Antibody Fv substitutions against 2,3-diketo-5-methylthiopentyl-1-phosphate enolase

The target is 2,3-diketo-5-methylthiopentyl-1-phosphate enolase: MKVMNYIDVPPETIEEGARGVQIRWIITEEMGAKNFVMRHFEISPEGYTPLHSHDWEHEVFILNGNGIIVGDGAEKPFGQGDVIFVTGNELHQFKNSGDKTLSLLCLIPSKERCNL

The starting Fv, numbered sequentially along each chain, is: VH: EVQLVESGGGLVQPGGSLRLSCAASGFTASSFSINWVRQAPGKGLEWVGEIGSRINLGTTHYAESVKGRFTISRDDSKNSLYLQMNSLKTEDTAVYYCARLGVILGGTRDPDSAESPWGQGTTVTVSS VL: DIVMTQTPLSLSVTPGQPASISCKSSQSLTYGDDYTFLNWVLQKPGQSPQRLIYEASNRDSGVPDRFSGSGSGTDFTLKISRVEAEDVGVYYCMQGYKGYTFGQGTKLEIK

The two are predicted to dock like this:
């Protein structure tokens, strides 16, 4: 088993389609996670993730901050402690609607599982 | 300077195989969705497929006309992409481009900073 | 599959005169008030394609202001206010809402 602090995973800036977004790939296939991957996101004020859709789902837990999820003709606000499920092929985008950093965990299927 | 350069085109018989390469420079290929687009002689542009950025798990999508025959892959250590073409048909004859199309599925609110490079193209001829 | 239909397929224009190209999609490319998944691409003779307009109306860097894009939903237009010799080539509209689809292309020539 492995225990580590997520802060020790170097963040990466998402360049395409995003503003003010840092991602950490904290539990991955390289660690032996065969079915799903855990990612940590930090979204600065005025920041947003890409507006897109794909054939796999997201399971999201909001750690800190406030935001809006945009998708398929609707906007829904969320805050700390909320959970969000995005189904496959659902258009979605996360926006920071507050004045502090929005942070969340996002679980997605592994690359191998997405191609099934 | 942001560039994409295709290579590997040539003459091949129907039913044969060919692998095209796309070398990226001036940017990290895995940070962007990269597309293959083709143009048959005297015809318009036709999208072939894409490989998604790392945040999208490098997931691939294909036009129906090539699905099952073509495979897109990426080698991060070489900052390069590949189009493996199998079971080639005469209608696959075209110039093949790799490109950042600049329209992500869903678009972006700040695309002014995003370049949309296209390579020079590489020619594939499928003929007996 | 979203079908993109361009009209006309060919234009012959006297230098200095305006040109207009229509692009119609089989499905709406507009999402809410904020996003339009329609680009215009130009392929000059002997060259690779290059993006001109993104999100229906935004000019790429270095594109002259005589080019303008407009439209929403399923109906889009590219206009050139004063055609110059360097504008010759084939113009494509392209959707990026669900997969990617190009229109047939509109060939612009100088008369």
């Amino acid at each position: 088993m492995k225990v580590m602090n997520y802060i020790d995973v170097p963040p990466e800036t998402i360049e395409e389609g995003a503003r003010g977004v840092q991602i950490r790939w904290i539990i991955t296939e390289e660690m032996g996670a065969k079915n799903f991957v855990m990612r940590h996101f930090e979204i600065s004020p005025e920041g947003y993730t890409p507006l897109h859709s794909h054939d796999w789902e997201h399971e999201v837990f909001i750690l800190n901050g406030n935001g809006i999820i945009v998708g398929d003709g609707a906007e829904k606000p969320f805050g700390q402690g909320d959970v969000i499920f995005v189904t496959g092929n659902e258009l979605h985008q996360f926006k920071n609607s507050g004045d502090k950093t929005l942070s969340l965990l996002c679980l997605i299927p592994s690359k191998e599982r997405c191609n099934l | 300077e942001v560039q994409l350069v295709e290579s590997g085109g040539g003459l091949v018989q129907p039913g044969g195989s060919l692998r095209l390469s796309c070398a990226a420079s001036g940017f990290t290929a895995s940070s962007f969705s990269i597309n293959w687009v083709r143009q048959a002689p005297g015809k318009g542009l036709e999208w072939v497929g894409e490989i998604g950025s790392r945040i999208n798990l490098g997931t691939t999508h294909y036009a129906e006309s090539v699905k099952g025959r073509f495979t897109i892959s990426r080698d991060d250590s070489k900052n390069s992409l590949y189009l493996q073409m199998n079971s080639l048909k005469t209608e696959d004859t075209a110039v093949y481009y790799c490109a950042r199309l600049g329209v992500i599925l869903g678009g972006t609110r700040d695309p002014d900073s995003a370049e949309s490079p296209w390579g020079q193209g590489t020619t594939v001829t499928v003929s007996s | 599959d979203i079908v993109m239909t361009q009209t006309p397929l060919s234009l012959s224009v006297t230098p200095g005169q305006p040109a207009s190209i229509s692009c119609k999609s089989s499905q709406s490319l507009t999402y809410g008030d904020d996003y339009t998944f329609l680009n215009w691409v130009l392929q000059k003779p002997g060259q690779s394609p290059q993006r001109l307009i993104y999100e229906a109306s935004n000019r790429d860097s270095g594109v002259p202001d005589r080019f303008s894009g407009s439209g929403s939903g399923t109906d889009f237009t590219l206009k050139i206010s004063r055609v110059e010799a360097e504008d010759v080539g084939v113009y494509y509209c392209m959707q990026g809402y669900k997969g990617y689809t190009f229109g047939q292309g509109t060939k612009l020539e100088i008369k």

All structures and binding changes are computational predictions, not measurements.

Heavy S31G/F32N/L57T is predicted to be strongly deleterious. In the starting design, heavy F32 in CDR-H1 lies against target E15 and E16, and heavy L57 in CDR-H2 against target W25 and I108. The candidate cannot be placed reliably on the target. Losing two hydrophobic side chains is a plausible cause, though the glycine may also loosen CDR-H1.

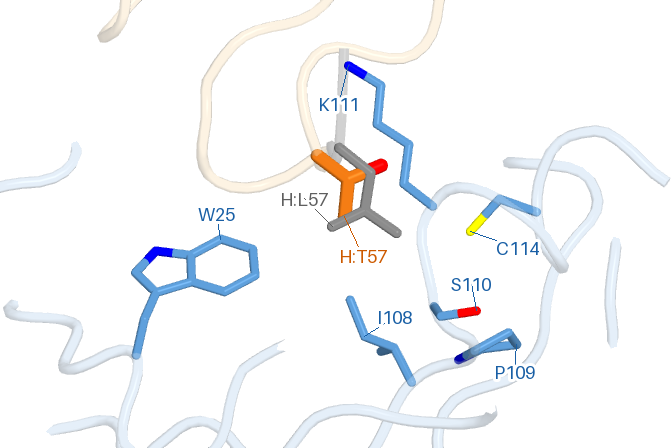
Heavy L57T near target W25 and I108, with the old side chain gray, the new one orange and target residues blue. Throughout, dashed lines are the polar contacts of just the one model drawn; the discussion ignores those that don't recur across predictions.

Heavy S31N/N56T/L105Q is predicted to be neutral and is not kept. Heavy N31 gains a hydrogen bond to target E15, while heavy Q105 in CDR-H3 gives up the leucine's packing on target H52, so the effects may cancel. Heavy T56, small like the asparagine, only grazes target H52 and W56.

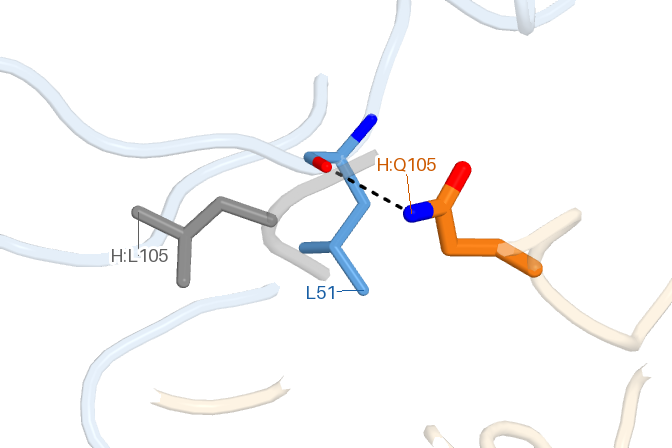
Heavy L105Q beside target L51, with the old binder laid onto the new pose.

Heavy R54K/N56Y, both in CDR-H2, scores above the starting design and becomes the parent sequence. Heavy K54 keeps the salt bridge to target E12 and the packing on W25. Heavy Y56 rests against target H52, H54 and W56, which asparagine hardly reached. An aromatic ring suits this cluster of rings and is the likelier contributor, though neither substitution is tested alone.

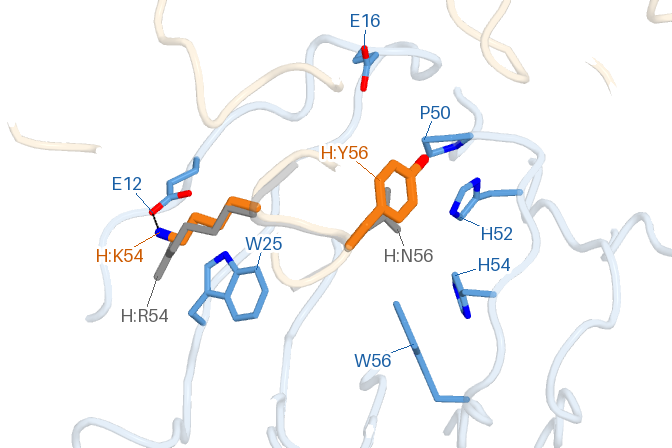
Heavy R54K/N56Y with target E12, W25, H52, H54 and W56.

Heavy S31R/K54V/I104Y scores far below the parent sequence. Heavy R31 forms a salt bridge with target E15, but heavy V54 loses the one to E12 and most of the contact with W25. In CDR-H3, heavy Y104 leaves target E16. The new charge pair apparently cannot make up for these losses.

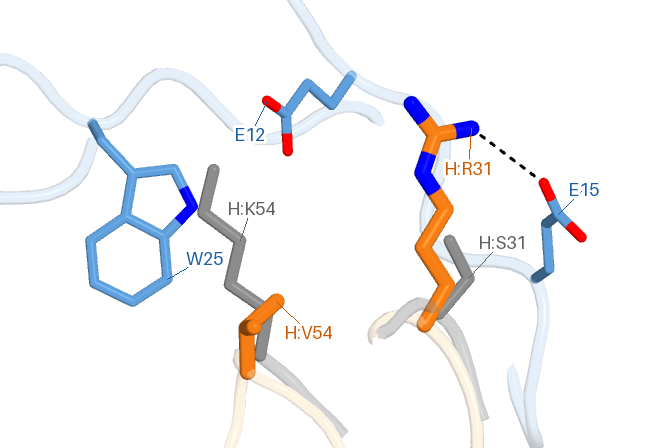
Heavy S31R/K54V with target E12, E15 and W25.

For heavy I104L with light Y31F/Y97R, the prediction is neutral, and the parent sequence stays. Light F31 in CDR-L1 still covers target L51, G71, D72 and L91, but lacks the hydroxyl for hydrogen bonds to the target backbone. Heavy L104 loses target E16, and light R97 in CDR-L3 only brushes L91. The ring at light 31 may matter more than its hydroxyl.

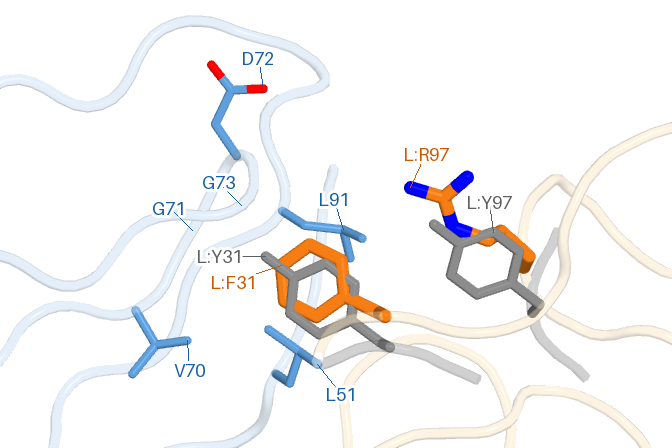
Light Y31F/Y97R with target L51, G71, D72 and L91.

Heavy F32R/S33N/L105A is predicted to be deleterious. Heavy R32 pairs with target E15, but heavy N33 retains only the backbone hydrogen bond to E16, losing the serine's additional one. Heavy A105 contacts target L51 instead of H52. The small hydroxyl may fit beside the glutamate better than an amide does.

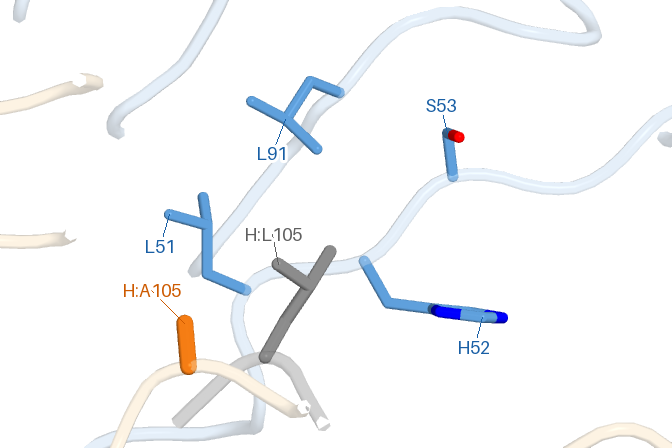
Heavy L105A near target L51 and H52.

Heavy S31M/Y56Q with light Y35T scores below the parent sequence. Heavy Q56 keeps target H52 but loses H54 and W56, and heavy M31 makes only glancing contacts. Light T35 in CDR-L1 stays on target L51 without the tyrosine's hydrogen bond to Q93. Both tyrosines probably offer coverage that their replacements lack.

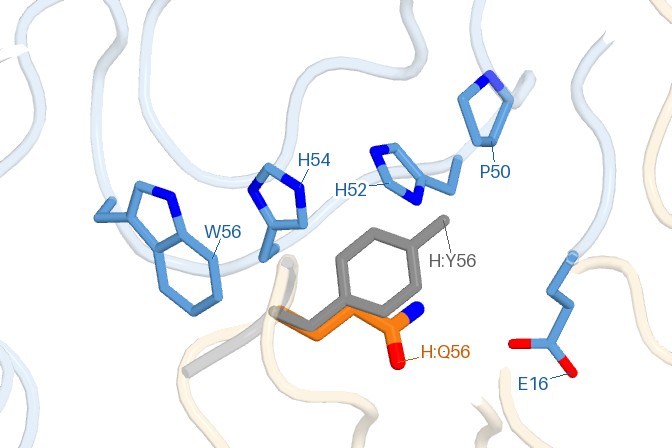
Heavy Y56Q with target H52, H54 and W56.

The prediction for heavy I55F/Y56N/G107K is deleterious. Heavy F55 adds contact with target I23, while heavy K107 in CDR-H3 finds no steady partner. Heavy N56 trades packing across the target's ring cluster for a hydrogen bond to H52, which again suggests that the tyrosine matters. Heavy K54 and L105 also lose packing.

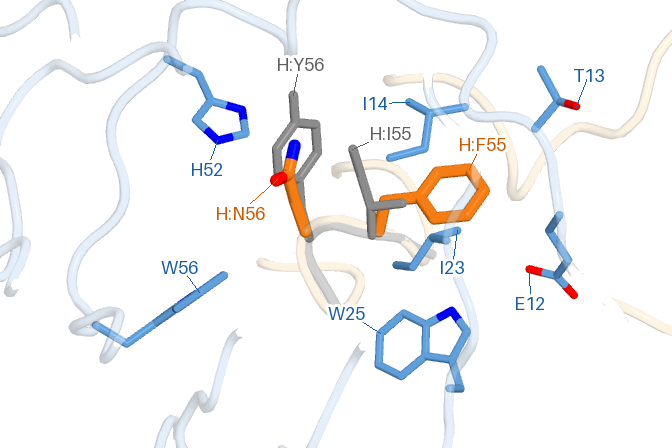
Heavy I55F/Y56N with target I14, I23, H52 and W56.

Heavy S33K/K54N scores below the parent sequence. Heavy K33 loses the serine's side-chain hydrogen bond to target E16 and forms no salt bridge in return. Heavy N54 gives up the bridge to target E12 and scarcely reaches W25. Placement of the positive charge seems to matter more than mere proximity to acidic residues.

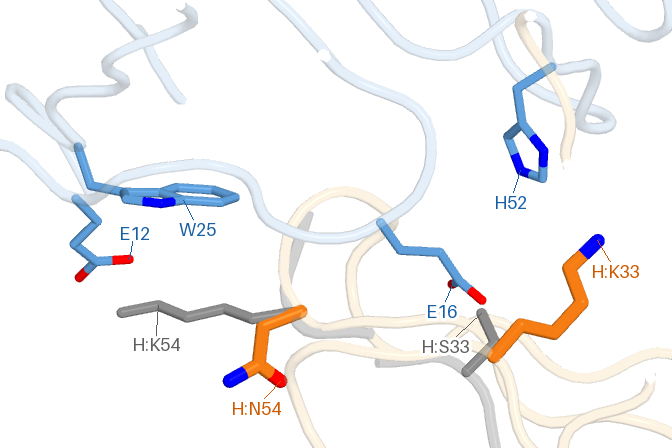
Heavy S33K/K54N with target E12, E16 and W25.

Heavy S31N/S53N/D110V is predicted to be deleterious. Heavy N31 and N53 gain hydrogen bonds to target E15 and E16, while heavy V110 in CDR-H3 loses a faint contact with Y48. Heavy K54 and L105 slip off target W25 and H52. Hydrogen bonds that compete with water may be poor compensation for that packing.

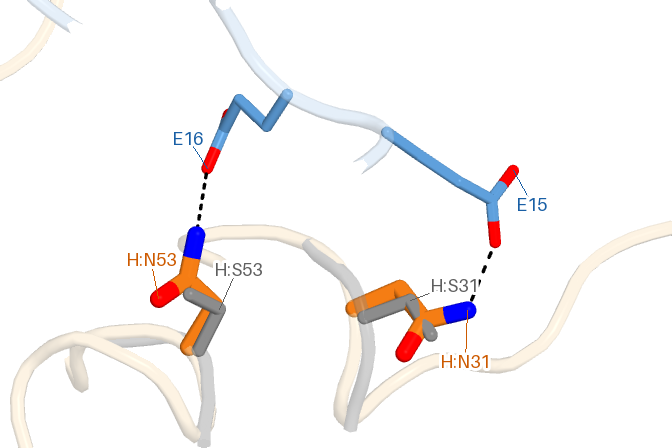
Heavy S31N/S53N with target E15 and E16.

Heavy I55L with light D34K is predicted to be beneficial and is carried forward. Heavy L55 keeps target I14 and the backbone hydrogen bond to R39, and adds hydrophobic contact with F41 and P50. In CDR-L1, light D34 paired with target K95 while close to E75; light K34 pairs with E75 while close to K95. Since both attraction and repulsion persist, the leucine's fit may explain more, but the effects are not separated.

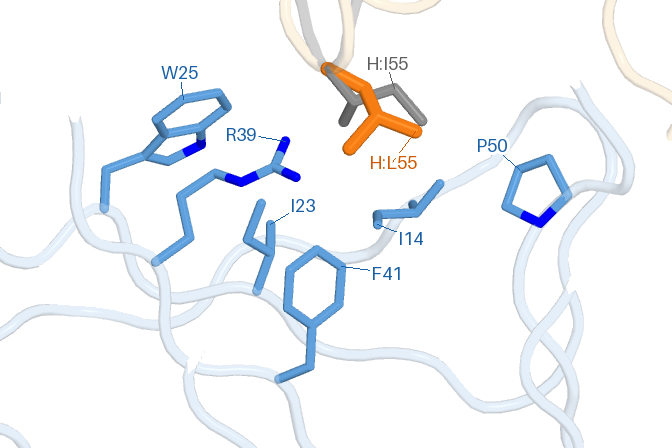
Heavy I55L with target I14, R39, F41 and P50.

Heavy S33R/S53Y with light Y97R scores far below the parent sequence. Both heavy serines sat by target E16, and light Y97 grazed L91. No reliable pose emerges, so new contacts cannot explain the result, although bulky replacements for the serines could crowd the glutamate.

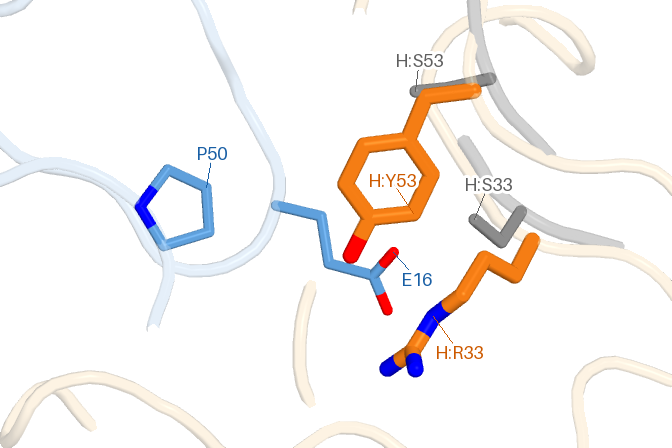
Heavy S33R/S53Y with target E16 and P50.

Heavy L105G with light F37W scores about level with the parent sequence, which is retained. Light W37 in CDR-L1 lies against target L51 and L91, where phenylalanine only skimmed L91, but heavy G105 loses target H52. Packing gained in one place may offset packing lost in the other.

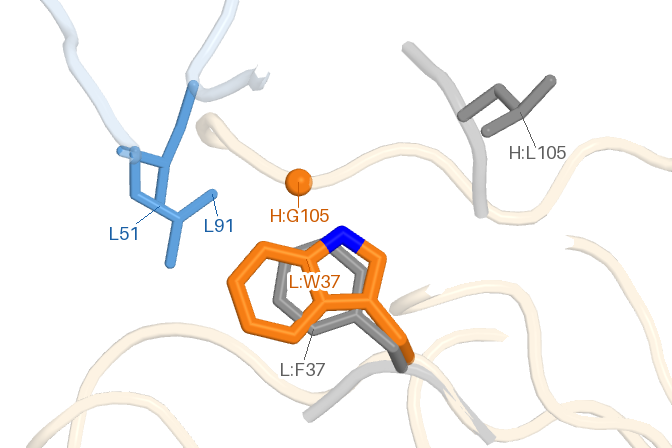
Heavy L105G and light F37W with target L51 and L91, the old binder laid onto the new pose.

Heavy L105Q/R109D with light G32L scores above the parent sequence and replaces it. Light L32 in CDR-L1 covers target G73 and A74, where glycine had no steady contact, and light Y35 gains a hydrogen bond to target E75. Heavy Q105 moves from target H52 to G17. The added nonpolar surface is a plausible cause; heavy 109 has no steady contact before or after, so its role is unclear.

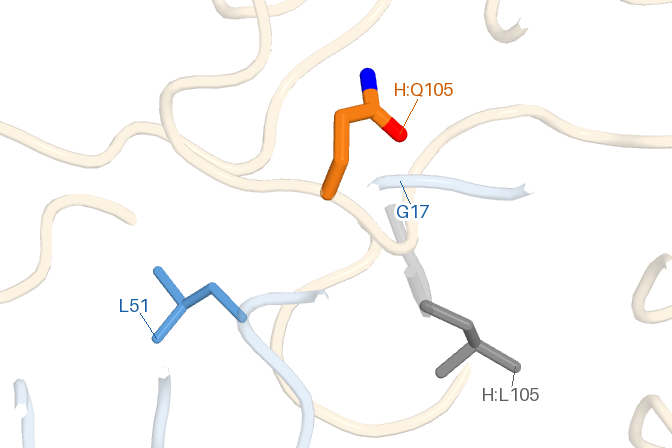
Heavy L105Q with target G17 and L51, the old binder laid onto the new pose.

Heavy G52R/T108P with light Y97L is predicted to be neutral and is not adopted. Heavy R52 in CDR-H2 gains a hydrogen bond to the backbone of target S53. Heavy P108 loses faint contacts with target G17 and Y48, and light L97 loosens from target L91, perhaps balancing the gain.

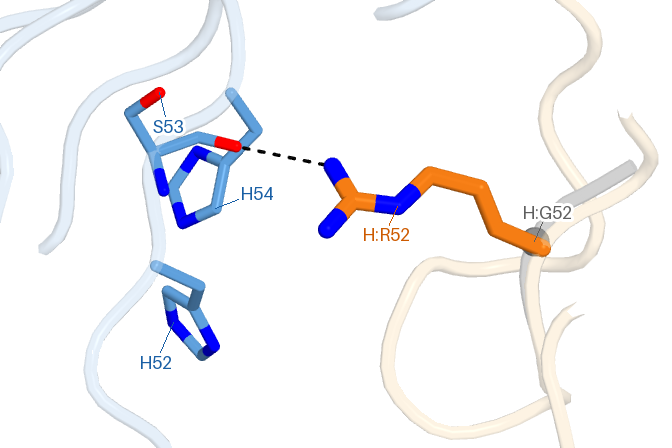
Heavy G52R with target H52, S53 and H54.

The best design carries heavy R54K/I55L/N56Y/L105Q/R109D and light G32L/D34K, and scores far above the start in predicted binding: VH: EVQLVESGGGLVQPGGSLRLSCAASGFTASSFSINWVRQAPGKGLEWVGEIGSKLYLGTTHYAESVKGRFTISRDDSKNSLYLQMNSLKTEDTAVYYCARLGVIQGGTDDPDSAESPWGQGTTVTVSS VL: DIVMTQTPLSLSVTPGQPASISCKSSQSLTYLDKYTFLNWVLQKPGQSPQRLIYEASNRDSGVPDRFSGSGSGTDFTLKISRVEAEDVGVYYCMQGYKGYTFGQGTKLEIK

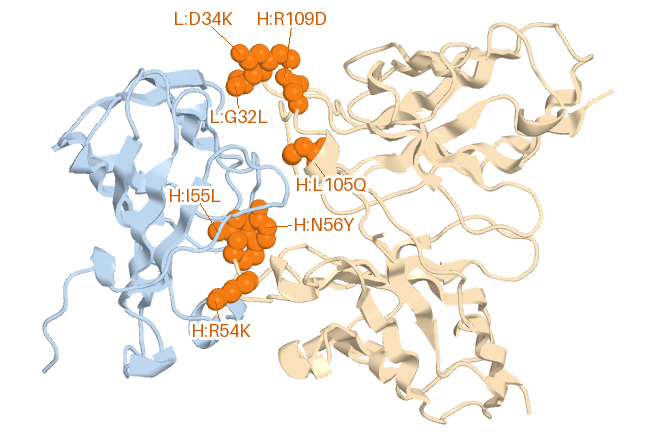
The final complex, target pale blue and binder pale orange, with side chains that differ from the start as orange spheres.

The predictions favor a closely packed CDR-H2: a long positive side chain at heavy 54 for target E12 and W25, leucine at heavy 55 for I14, F41 and P50, tyrosine at heavy 56 for H52, H54 and W56, and a hydrophobe at heavy 57 for W25 and I108. Beside target E15 and E16, they favor keeping aromatic heavy F32 and small, polar heavy S33. On the light chain, the favored design has aromatic rings at 31, 35 and 37 around target L51 and L91, leucine at light 32 against G73 and A74, and lysine at light 34 facing E75.

Candidates that shorten heavy 54, remove the ring at heavy 56 or enlarge heavy 33 all score below their parent sequence, and extra polar contacts to target E15 never accompany a gain. Because every candidate combines substitutions, each of these preferences is an inference.